# Mutational analysis of a nanobody against Drosophilinae NATD1

The chosen site on protein NATD1 from Drosophilinae mixes exposed leucines and aromatic rings with acidic side chains and polar backbone. A nanobody (VHH) binding there must cover the nonpolar surface without leaving nearby polar groups stripped of water and unpaired. All structures and effects on binding described here came from computation, not experiment.

Target sequence: MNYALGLGEERSYGTHIVIRHTRDRFYTDINEIRAELQYTIRDGVMTIRSTNVPKELGGHGIGKLLAKAALDYALLNGQFIVIKCRFVQYYIDKYEPQYAEYILK

Starting nanobody: QVQLVESGGGLVQAGGSLRLSCAASGSTFIILKMGWYRQAPGKQRELVAAINNGGQTVYADSVKGRFTISRDNAKNTVYLQMNSLKPGDTAVYYCNLLALLGGRLVSYWGQGTQVTVSS

In silico complex, binder last:
């Protein structure tokens, strides 16, 4: 998970990744192409439902950034977490096992 | 630093009840969630019940209807009322706290309290 930029390249503007969220998704737009993670919240439970990173944005760690943003947001807001998204479960298992204690089974 | 002290464990016959308490003390912190986990010999630690700042609760399927989690915000204390205890509830029960301390997420664990349910 290392780089918002096109790894090792410099651009004069618009080259860093900004993750934003709405009531049902975390997302970033790069060159008008959107990568996003969808979720719902009900009764204090955030259910992470899907992660979609188009091929054009692949290979840059964007999915990991989306997963981290959603997980951290849930924890900072005292939400319980359910994972329905295979990518985010893989992310926790491989990269961030400390989240596992806070995931409902 | 934050310290968690569990109490209320012990030996009880099947069908009996116990009430666990977990008091959080230490530096100024904002509690986000408190919960109870348990671990039986040779098994993985599992979530039993948790309660968040909004008073919302979650329970493991194996304890629903028998265990009730509650919180006293003024005392920073969480309770677990365990009714209709079964031998399968035998485990060390650990309190867990997720909190903000100085703007950072921190997680603290108690040292555990033994619950033993005899047949």

Numbering is sequential along each chain, not by an antibody scheme. Target residues are labelled as such, and all others belong to the nanobody. Each variant was compared with its parent, the best design at that point.

## Variant 1: Ala50Val/Asn52Asp/Leu105Ile

In CDR2, Ala50 and Asn52 lay against target Phe80, and Asn52 also hydrogen-bonded to the backbone of target Gly78. Leu105 in CDR3 covered target Leu75 and Leu76. Predicted affinity fell sharply, and no reliable complex emerged. Aspartate cannot donate a hydrogen bond as asparagine does, and the β-branched replacements may have fitted poorly.

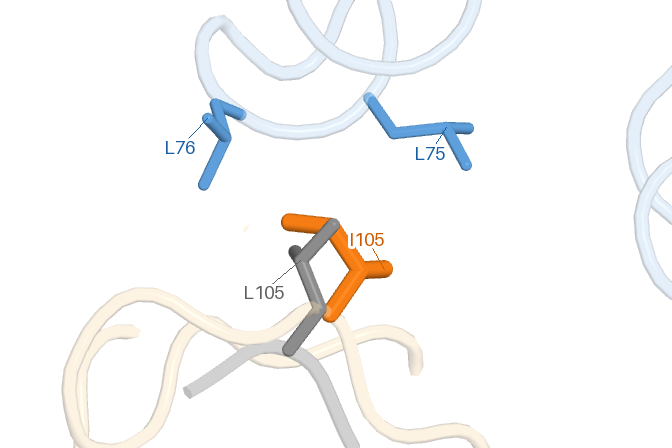
Leu105Ile overlaid on the parent's pose near target Leu75 and Leu76, with the old side chain gray, the new one orange and target residues blue. These views use one predicted model apiece and draw its polar contacts as dashes; the text goes by what most predictions agree on, which may be fewer bonds.

## Variant 2: Ile51Phe/Leu98Phe/Leu105Arg

Ile51 in CDR2 only grazed target Phe80, whereas Leu98 in CDR3 contacted target Leu75 and Tyr102, and Leu105 the target's leucine pair. This was a much poorer predicted binder, with no dependable placement. Added rings and a charge over nonpolar surface were both possible causes.

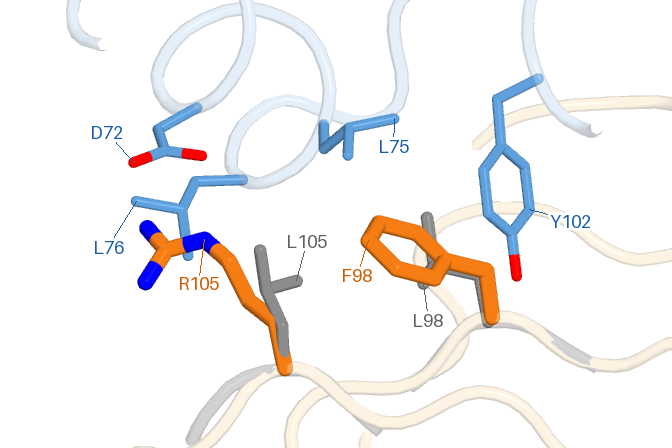
Leu105Arg and Leu98Phe overlaid on the parent's pose, with target Asp72, Leu75, Leu76 and Tyr102.

## Variant 3: Ala50Val/Val58Pro

Both CDR2 residues touched target Phe80, and Val58 also reached target Leu104. The pair was predicted to be strongly deleterious, leaving the binding mode uncertain. Valine may have crowded the ring, or proline may have disturbed the nanobody's strand.

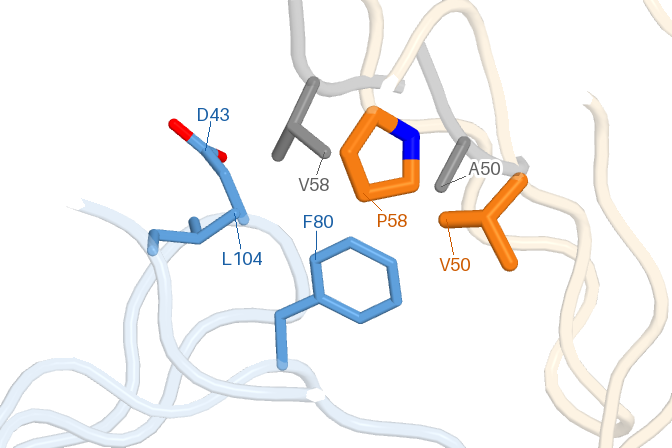
Val58Pro and Ala50Val beside target Phe80 and Leu104.

## Variant 4: Asn52Ser/Gln56Asp/Val58Tyr

Asn52 and Val58 flanked target Phe80, while Gln56 in CDR2 rested on target Asp43. Predicted affinity was far lower, and no convincing pose was found. Serine may have been too short to reach target Gly78, aspartate repelled by target Asp43, or tyrosine too bulky.

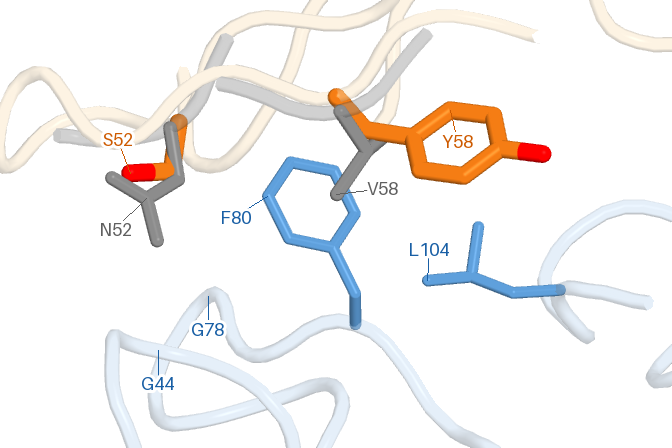
Val58Tyr and Asn52Ser with target Gly44, Gly78, Phe80 and Leu104.

## Variant 5: Gly54Asn/Val58Ala/Ser107Asp

Gly54 in CDR2 had no stable partner, Val58 contacted target Phe80 and Leu104, and Ser107 in CDR3 hydrogen-bonded to target Tyr102. Predicted affinity rose, and this variant became the parent. Asn54 stayed clear of the target, and Ala58 kept valine's partners. Asp107 retained the hydrogen bond, packed against target Tyr102 and bonded to the backbone of target Met1. These additions might explain the gain, although no mutation was tested alone.

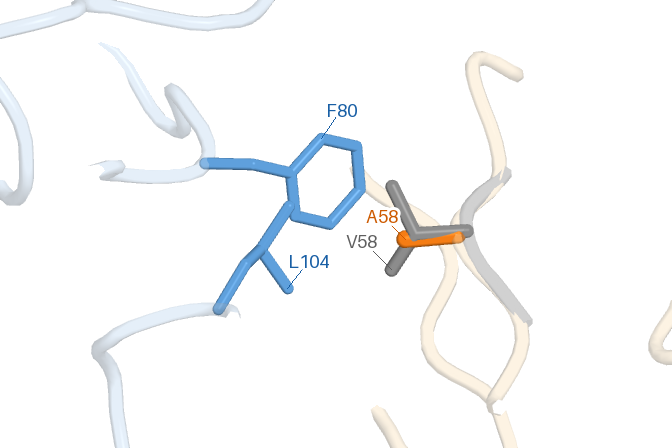
Val58Ala beside target Phe80 and Leu104, with the old nanobody overlaid on the new pose.

## Variant 6: Gln56His/Asn96Pro/Asp107Gly

Gln56 lay at the fringe of the interface near target Asp43. In CDR3, Asn96 and Asp107 both hydrogen-bonded to target Tyr102, and Asp107 also held target Met1. The combination was predicted to be highly deleterious and could not be docked with confidence. Neither proline nor glycine offers side-chain hydrogen bonds, and either could have reshaped the base of the loop.

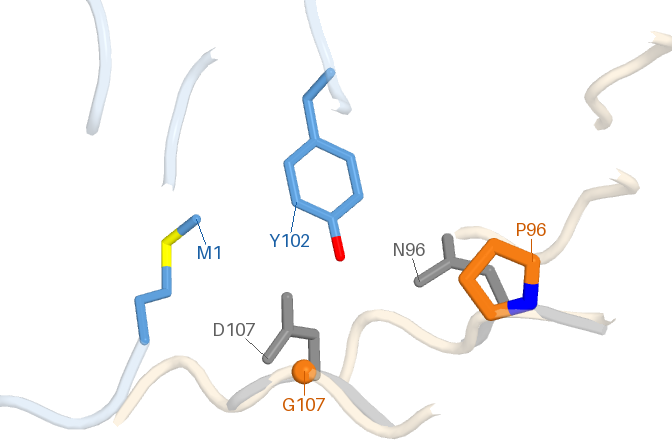
Asp107Gly and Asn96Pro overlaid on the parent's pose near target Met1 and Tyr102.

## Variant 7: Lys33Gly/Ile51Val/Leu105Arg

Lys33 in CDR1 lay across target Gly78 and Phe80 and bonded to the backbone of target Gln79. Ile51 was peripheral, and Leu105 covered target Leu75 and Leu76. Predicted affinity dropped steeply, with no well-defined complex. Glycine presumably left a gap, and arginine again brought charge to a nonpolar patch.

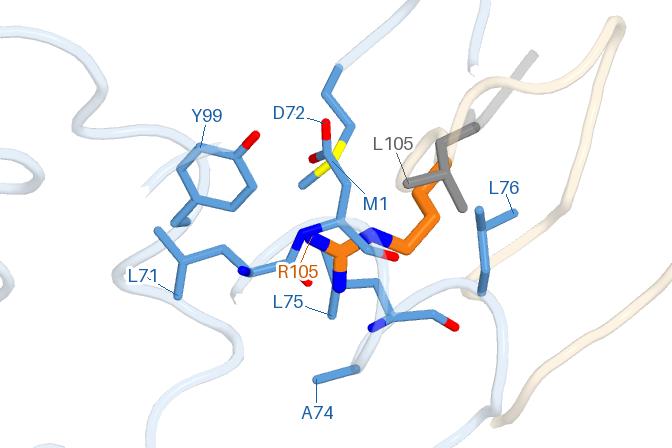
Leu105Arg overlaid on the parent's pose near target Asp72, Leu75, Leu76 and Tyr99.

## Variant 8: Thr28Asn/Lys33Ile

Thr28 in CDR1 made no persistent contact, while Lys33 spanned target Gly78, Gln79 and Phe80. The result was a much better predicted binder and was carried forward. Asn28 remained off the interface. Ile33 lost the hydrogen bond to target Gln79 but kept the packing on target Gly78 and Phe80. Covering this surface without burying a charge was the likeliest benefit, though a contribution from Asn28 was not excluded.

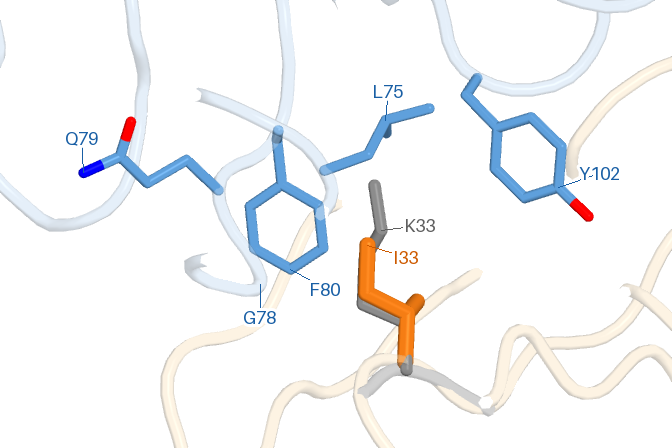
Lys33Ile with target Leu75, Gly78, Gln79, Phe80 and Tyr102.

## Variant 9: Asn96Phe/Arg104Thr

Asn96 hydrogen-bonded to target Tyr102, and Arg104 in CDR3 bonded to target Asn2 and lay against target Tyr3. Predicted affinity was lower. Phe96 and Thr104 still touched their respective tyrosines, but both hydrogen bonds disappeared, as did Asp107's packing on target Tyr102. A new bond from framework Tyr37 to target Glu101 apparently did not compensate.

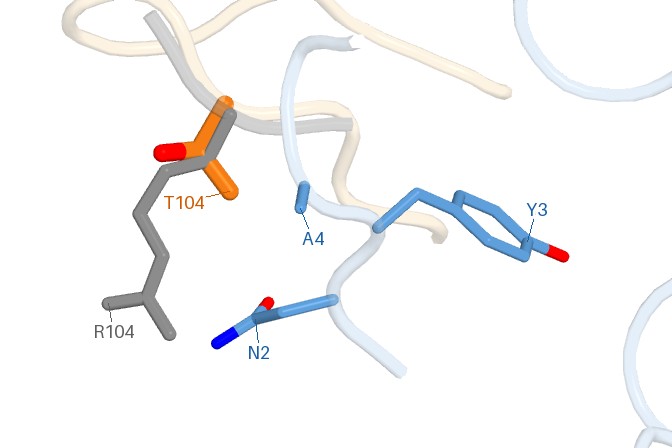
Arg104Thr beside target Asn2, Tyr3 and Ala4.

## Variant 10: Gln56Glu/Ala58Val/Asp107Pro

Gln56 touched target Asp43, Ala58 met target Phe80 and Leu104, and Asp107 bonded to target Met1 and Tyr102. The set was predicted to be neutral, so the parent was retained. Glu56 gained a hydrogen bond to the backbone of target Gly44, Val58 kept alanine's partners, and Leu100 settled on target Leu76. Pro107 kept only packing on target Tyr102, and Arg104 lost its bond to target Asn2. Gains and losses may have cancelled.

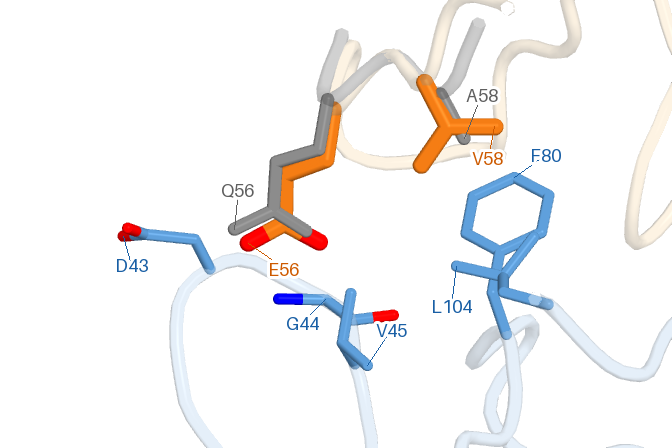
Gln56Glu and Ala58Val with target Asp43, Gly44, Phe80 and Leu104.

## Variant 11: Leu98Met/Val106Ile

Leu98 bridged target Leu75 and Tyr102, while Val106 in CDR3 merely brushed target Met1 and Asn2. Predicted affinity fell substantially, and no trustworthy pose remained. Both changes preserved hydrophobicity, so a strict shape requirement, perhaps at position 98, was a possible explanation.

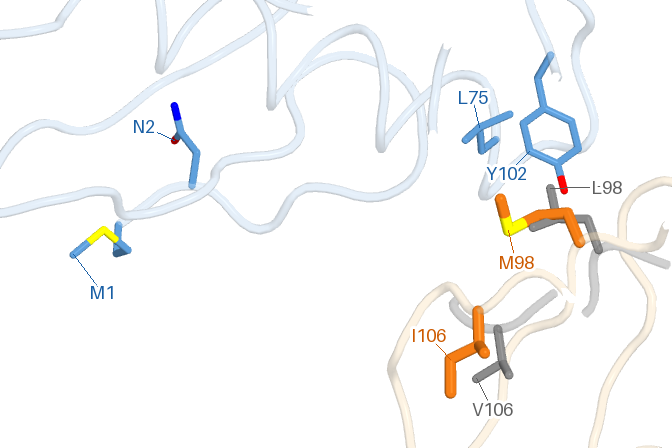
Leu98Met and Val106Ile with target Met1, Asn2, Leu75 and Tyr102.

## Variant 12: Leu100Gly/Leu105Tyr/Asp107Glu

Leu100 in CDR3 skimmed target Leu5 and Leu76. Leu105 packed against target Leu5, Leu75 and Leu76 and made a backbone bond with target Tyr3, while Asp107 held target Met1 and Tyr102. Predicted affinity was higher, making this the new parent.

Tyr105 covered target Leu75 and Leu76 and hydrogen-bonded to target Asp72, a plausible benefit of a ring tipped with a hydroxyl. Glu107 kept the bond to target Tyr102, and Gly100 made no lasting contact. Ile33 now reached target Tyr102 and Gln56 bonded to the backbone of target Gly44, whereas Asn96 lost its packing on target Tyr102. The bonds to the target's N-terminus were lost, suggesting that they were dispensable.

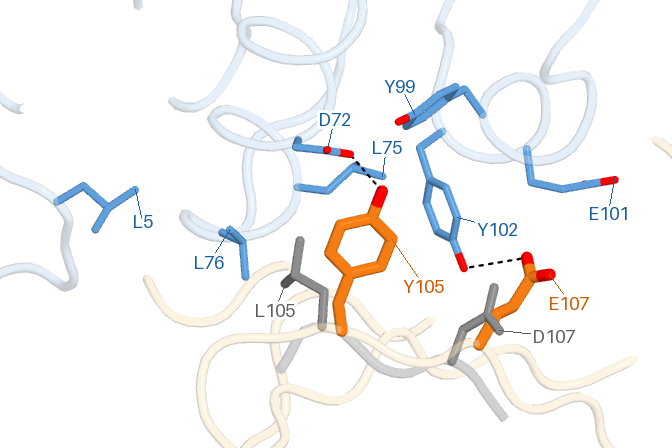
Leu105Tyr and Asp107Glu with target Asp72, Leu75, Leu76 and Tyr102.

## Variant 13: Ile33Tyr/Ala50Pro/Gly103Ala

Ile33 contacted target Gly78, Phe80 and Tyr102, Ala50 abutted target Phe80, and Gly103 in CDR3 lay near target Leu76. These mutations were predicted to be severely deleterious. Tyr33 added contacts with target Leu75 and Gln79, Pro50 still met target Phe80, and Ala103 remained marginal. Asn53 engaged target Asn77 and Gly78, but Gln56 let go of target Asp43 and Gly44. The larger ring or the proline may have displaced CDR2.

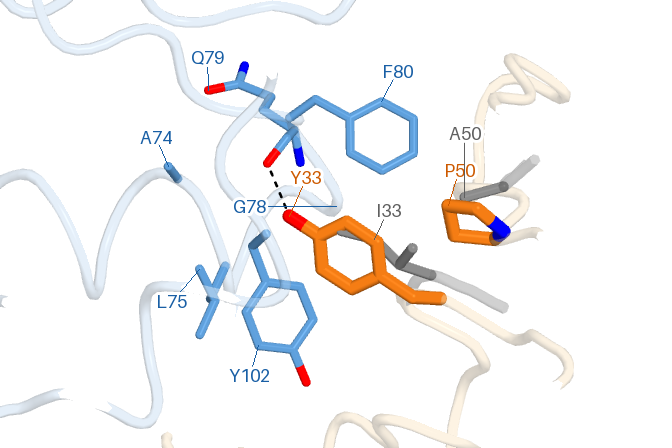
Ile33Tyr and Ala50Pro with target Leu75, Gly78, Gln79, Phe80 and Tyr102.

## Variant 14: Ile51Gly/Gly103Leu/Glu107Leu

Ile51 and Gly103 were only lightly engaged, whereas Glu107 packed against and bonded to target Tyr102. This variant was a poorer predicted binder. Gly51 and Leu103 stayed peripheral, and Leu107 lost the bond and most of the contact. Asn52 also switched its backbone partner from target Gly78 to Gly44, so a loosened CDR2 may have contributed.

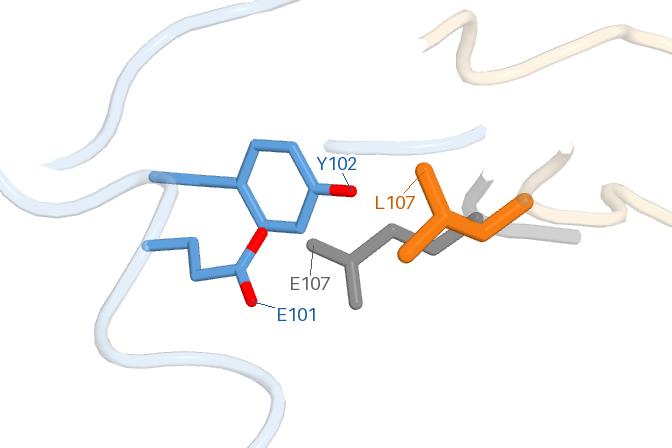
Glu107Leu beside target Glu101 and Tyr102.

## Variant 15: Leu32Tyr/Ile51Phe/Asn52Gln

Leu32 in CDR1 rested on target Leu76, Ile51 grazed target Phe80, and Asn52 bonded to target Gly78. Predicted affinity was much lower, and the nanobody could not be placed reliably. All the replacements were larger and may have overfilled the space around this target loop.

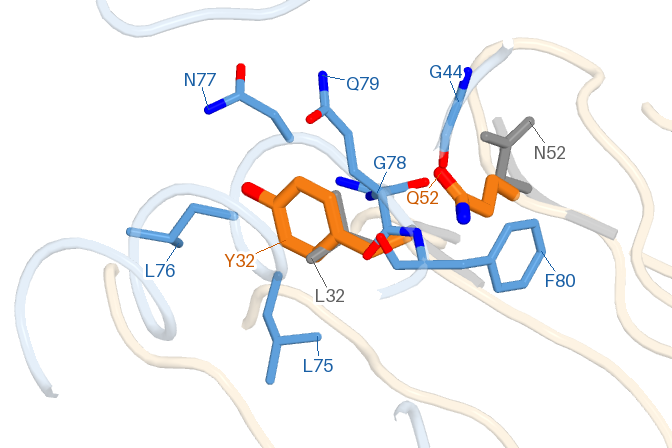
Leu32Tyr and Asn52Gln overlaid on the parent's pose near target Leu76, Gly78 and Phe80.

## Variant 16: Leu32Phe/Tyr105Trp/Glu107Leu

Leu32 and Tyr105 shared target Leu76, with Tyr105 also bonded to target Asp72 and Glu107 to target Tyr102. A large fall in predicted affinity followed. Phe32 kept its contact, and Trp105 preserved the bond to target Asp72 while extending to target Gln98 and Tyr99. Leu107 packed on target Tyr102 without a hydrogen bond. That loss alone did not readily explain so large an effect, and the bulkier rings may have added strain.

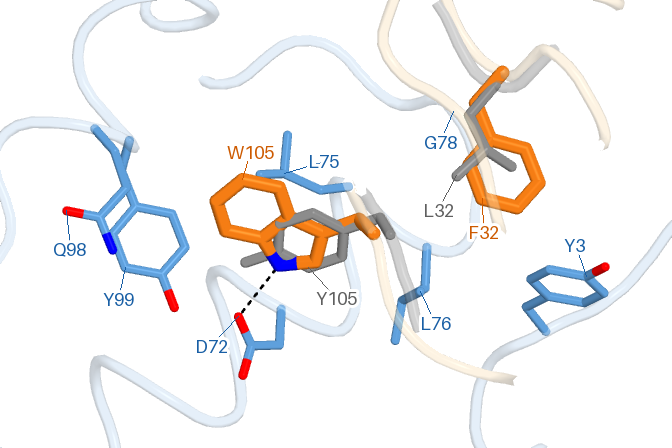
Tyr105Trp and Leu32Phe with target Asp72, Leu75, Leu76, Gln98 and Tyr99.

## Variant 17: Asn53Ser/Leu98Ile/Glu107His

Asn53 in CDR2 brushed target Asn77 and Gly78, Leu98 spanned target Leu75 and Tyr102, and Glu107 bonded to the latter. The changes were predicted to be deleterious. Ser53 lost contact, while His107 kept the bond. Ile98 no longer reached target Leu75, and Asn96 packed on target Tyr102 as Ile33 withdrew from it, suggesting a less complete nonpolar core.

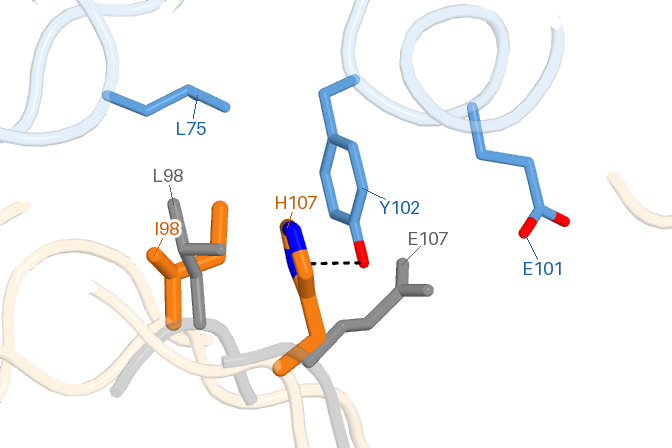
Glu107His and Leu98Ile with target Leu75, Glu101 and Tyr102.

## Variant 18: Asn53Ile/Asn54Leu/Tyr105Leu

Asn53 and Asn54 had little or no target contact, while Tyr105 covered target Leu75 and Leu76 and bonded to target Asp72. Predicted affinity fell markedly. Leu105 kept the packing but lacked the hydrogen bond. Ile53 settled on target Gly78, Leu54 approached target Asp43 and Gly44, and Asn52 traded its bond to target Gly78 for one to target Gly44. Both the missing hydroxyl and the rearranged CDR2 may have mattered.

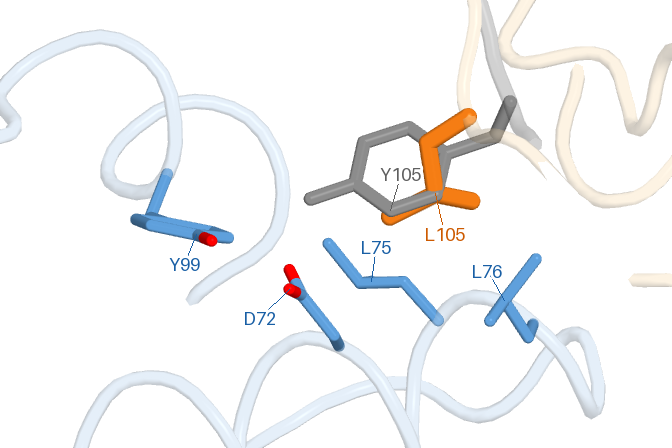
Tyr105Leu with target Asp72, Leu75, Leu76 and Tyr99.

## Variant 19: Leu32Phe/Gln56Asp

Leu32 touched target Leu76, and Gln56 lay on target Asp43 while bonding to the backbone of target Gly44. The double mutant was a far poorer predicted binder. Phe32 kept its partner, Asp56 stayed in contact but lost the bond, and Ile33 no longer reached target Tyr102. Since Glu56 had been tolerated in variant 10, aspartate's short reach or the bulk of Phe32 seemed likelier causes than charge alone.

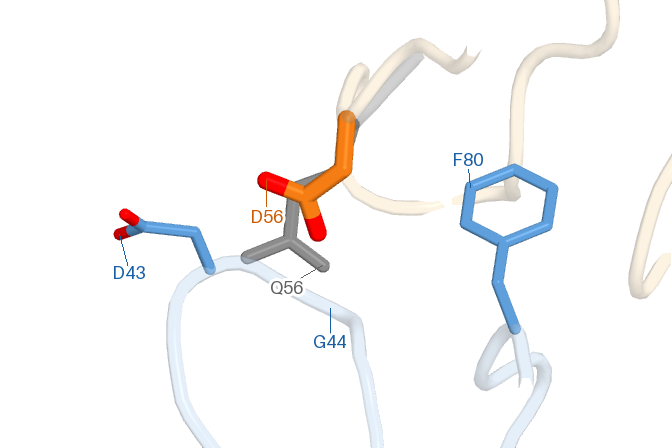
Gln56Asp with target Asp43, Gly44 and Phe80.

## Final design

Variant 12 was the best design overall, with a confidently modelled interface and far higher predicted affinity than the starting nanobody. It carried Thr28Asn/Lys33Ile/Gly54Asn/Val58Ala/Leu100Gly/Leu105Tyr/Ser107Glu.

Final sequence: QVQLVESGGGLVQAGGSLRLSCAASGSNFIILIMGWYRQAPGKQRELVAAINNNGQTAYADSVKGRFTISRDNAKNTVYLQMNSLKPGDTAVYYCNLLAGLGGRYVEYWGQGTQVTVSS

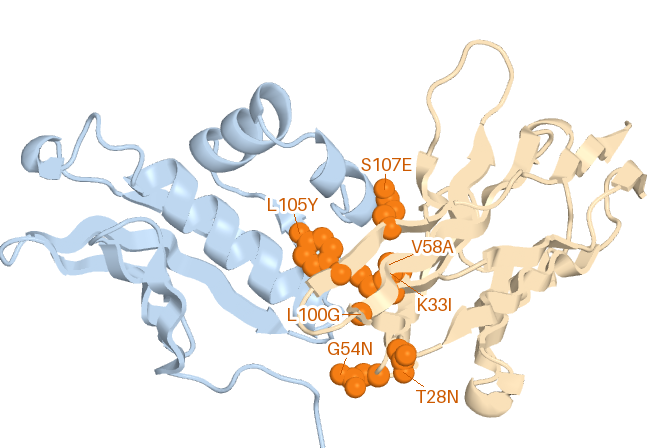
The final complex, with the target pale blue, the nanobody pale orange and side chains that differ from the start as orange spheres.

## What the target wants from a binder

Because mutations were always combined, preferences at single positions remain inferences. The predictions favored close-fitting aliphatic side chains at the core: Leu32 on target Leu76, Ile33 on target Gly78, Phe80 and Tyr102, and Leu98 between target Leu75 and Tyr102. Target Phe80 was best flanked by small residues, alanine at 50 and alanine or valine at 58.

Around this core, they favored polar groups of the right reach: Tyr105 covering the target's leucines while bonding to target Asp72, Asn52 and Gln56 bonding to the backbone of target Gly78 and Gly44, and Asn96 and Glu107 engaging target Tyr102. Framework Tyr37, Arg45 and Trp109 surrounded target Glu101, with Arg45 forming a salt bridge.

The predictions disfavored variants with aromatic rings at 32 or 33, any tested replacement of Ala50, Asn52 or Leu98, aspartate at 56, arginine at 105 or leucine at 107. Additional bulk and contact were no guarantee of higher predicted affinity, which appeared to depend on snug nonpolar packing with the neighbouring polar groups paired.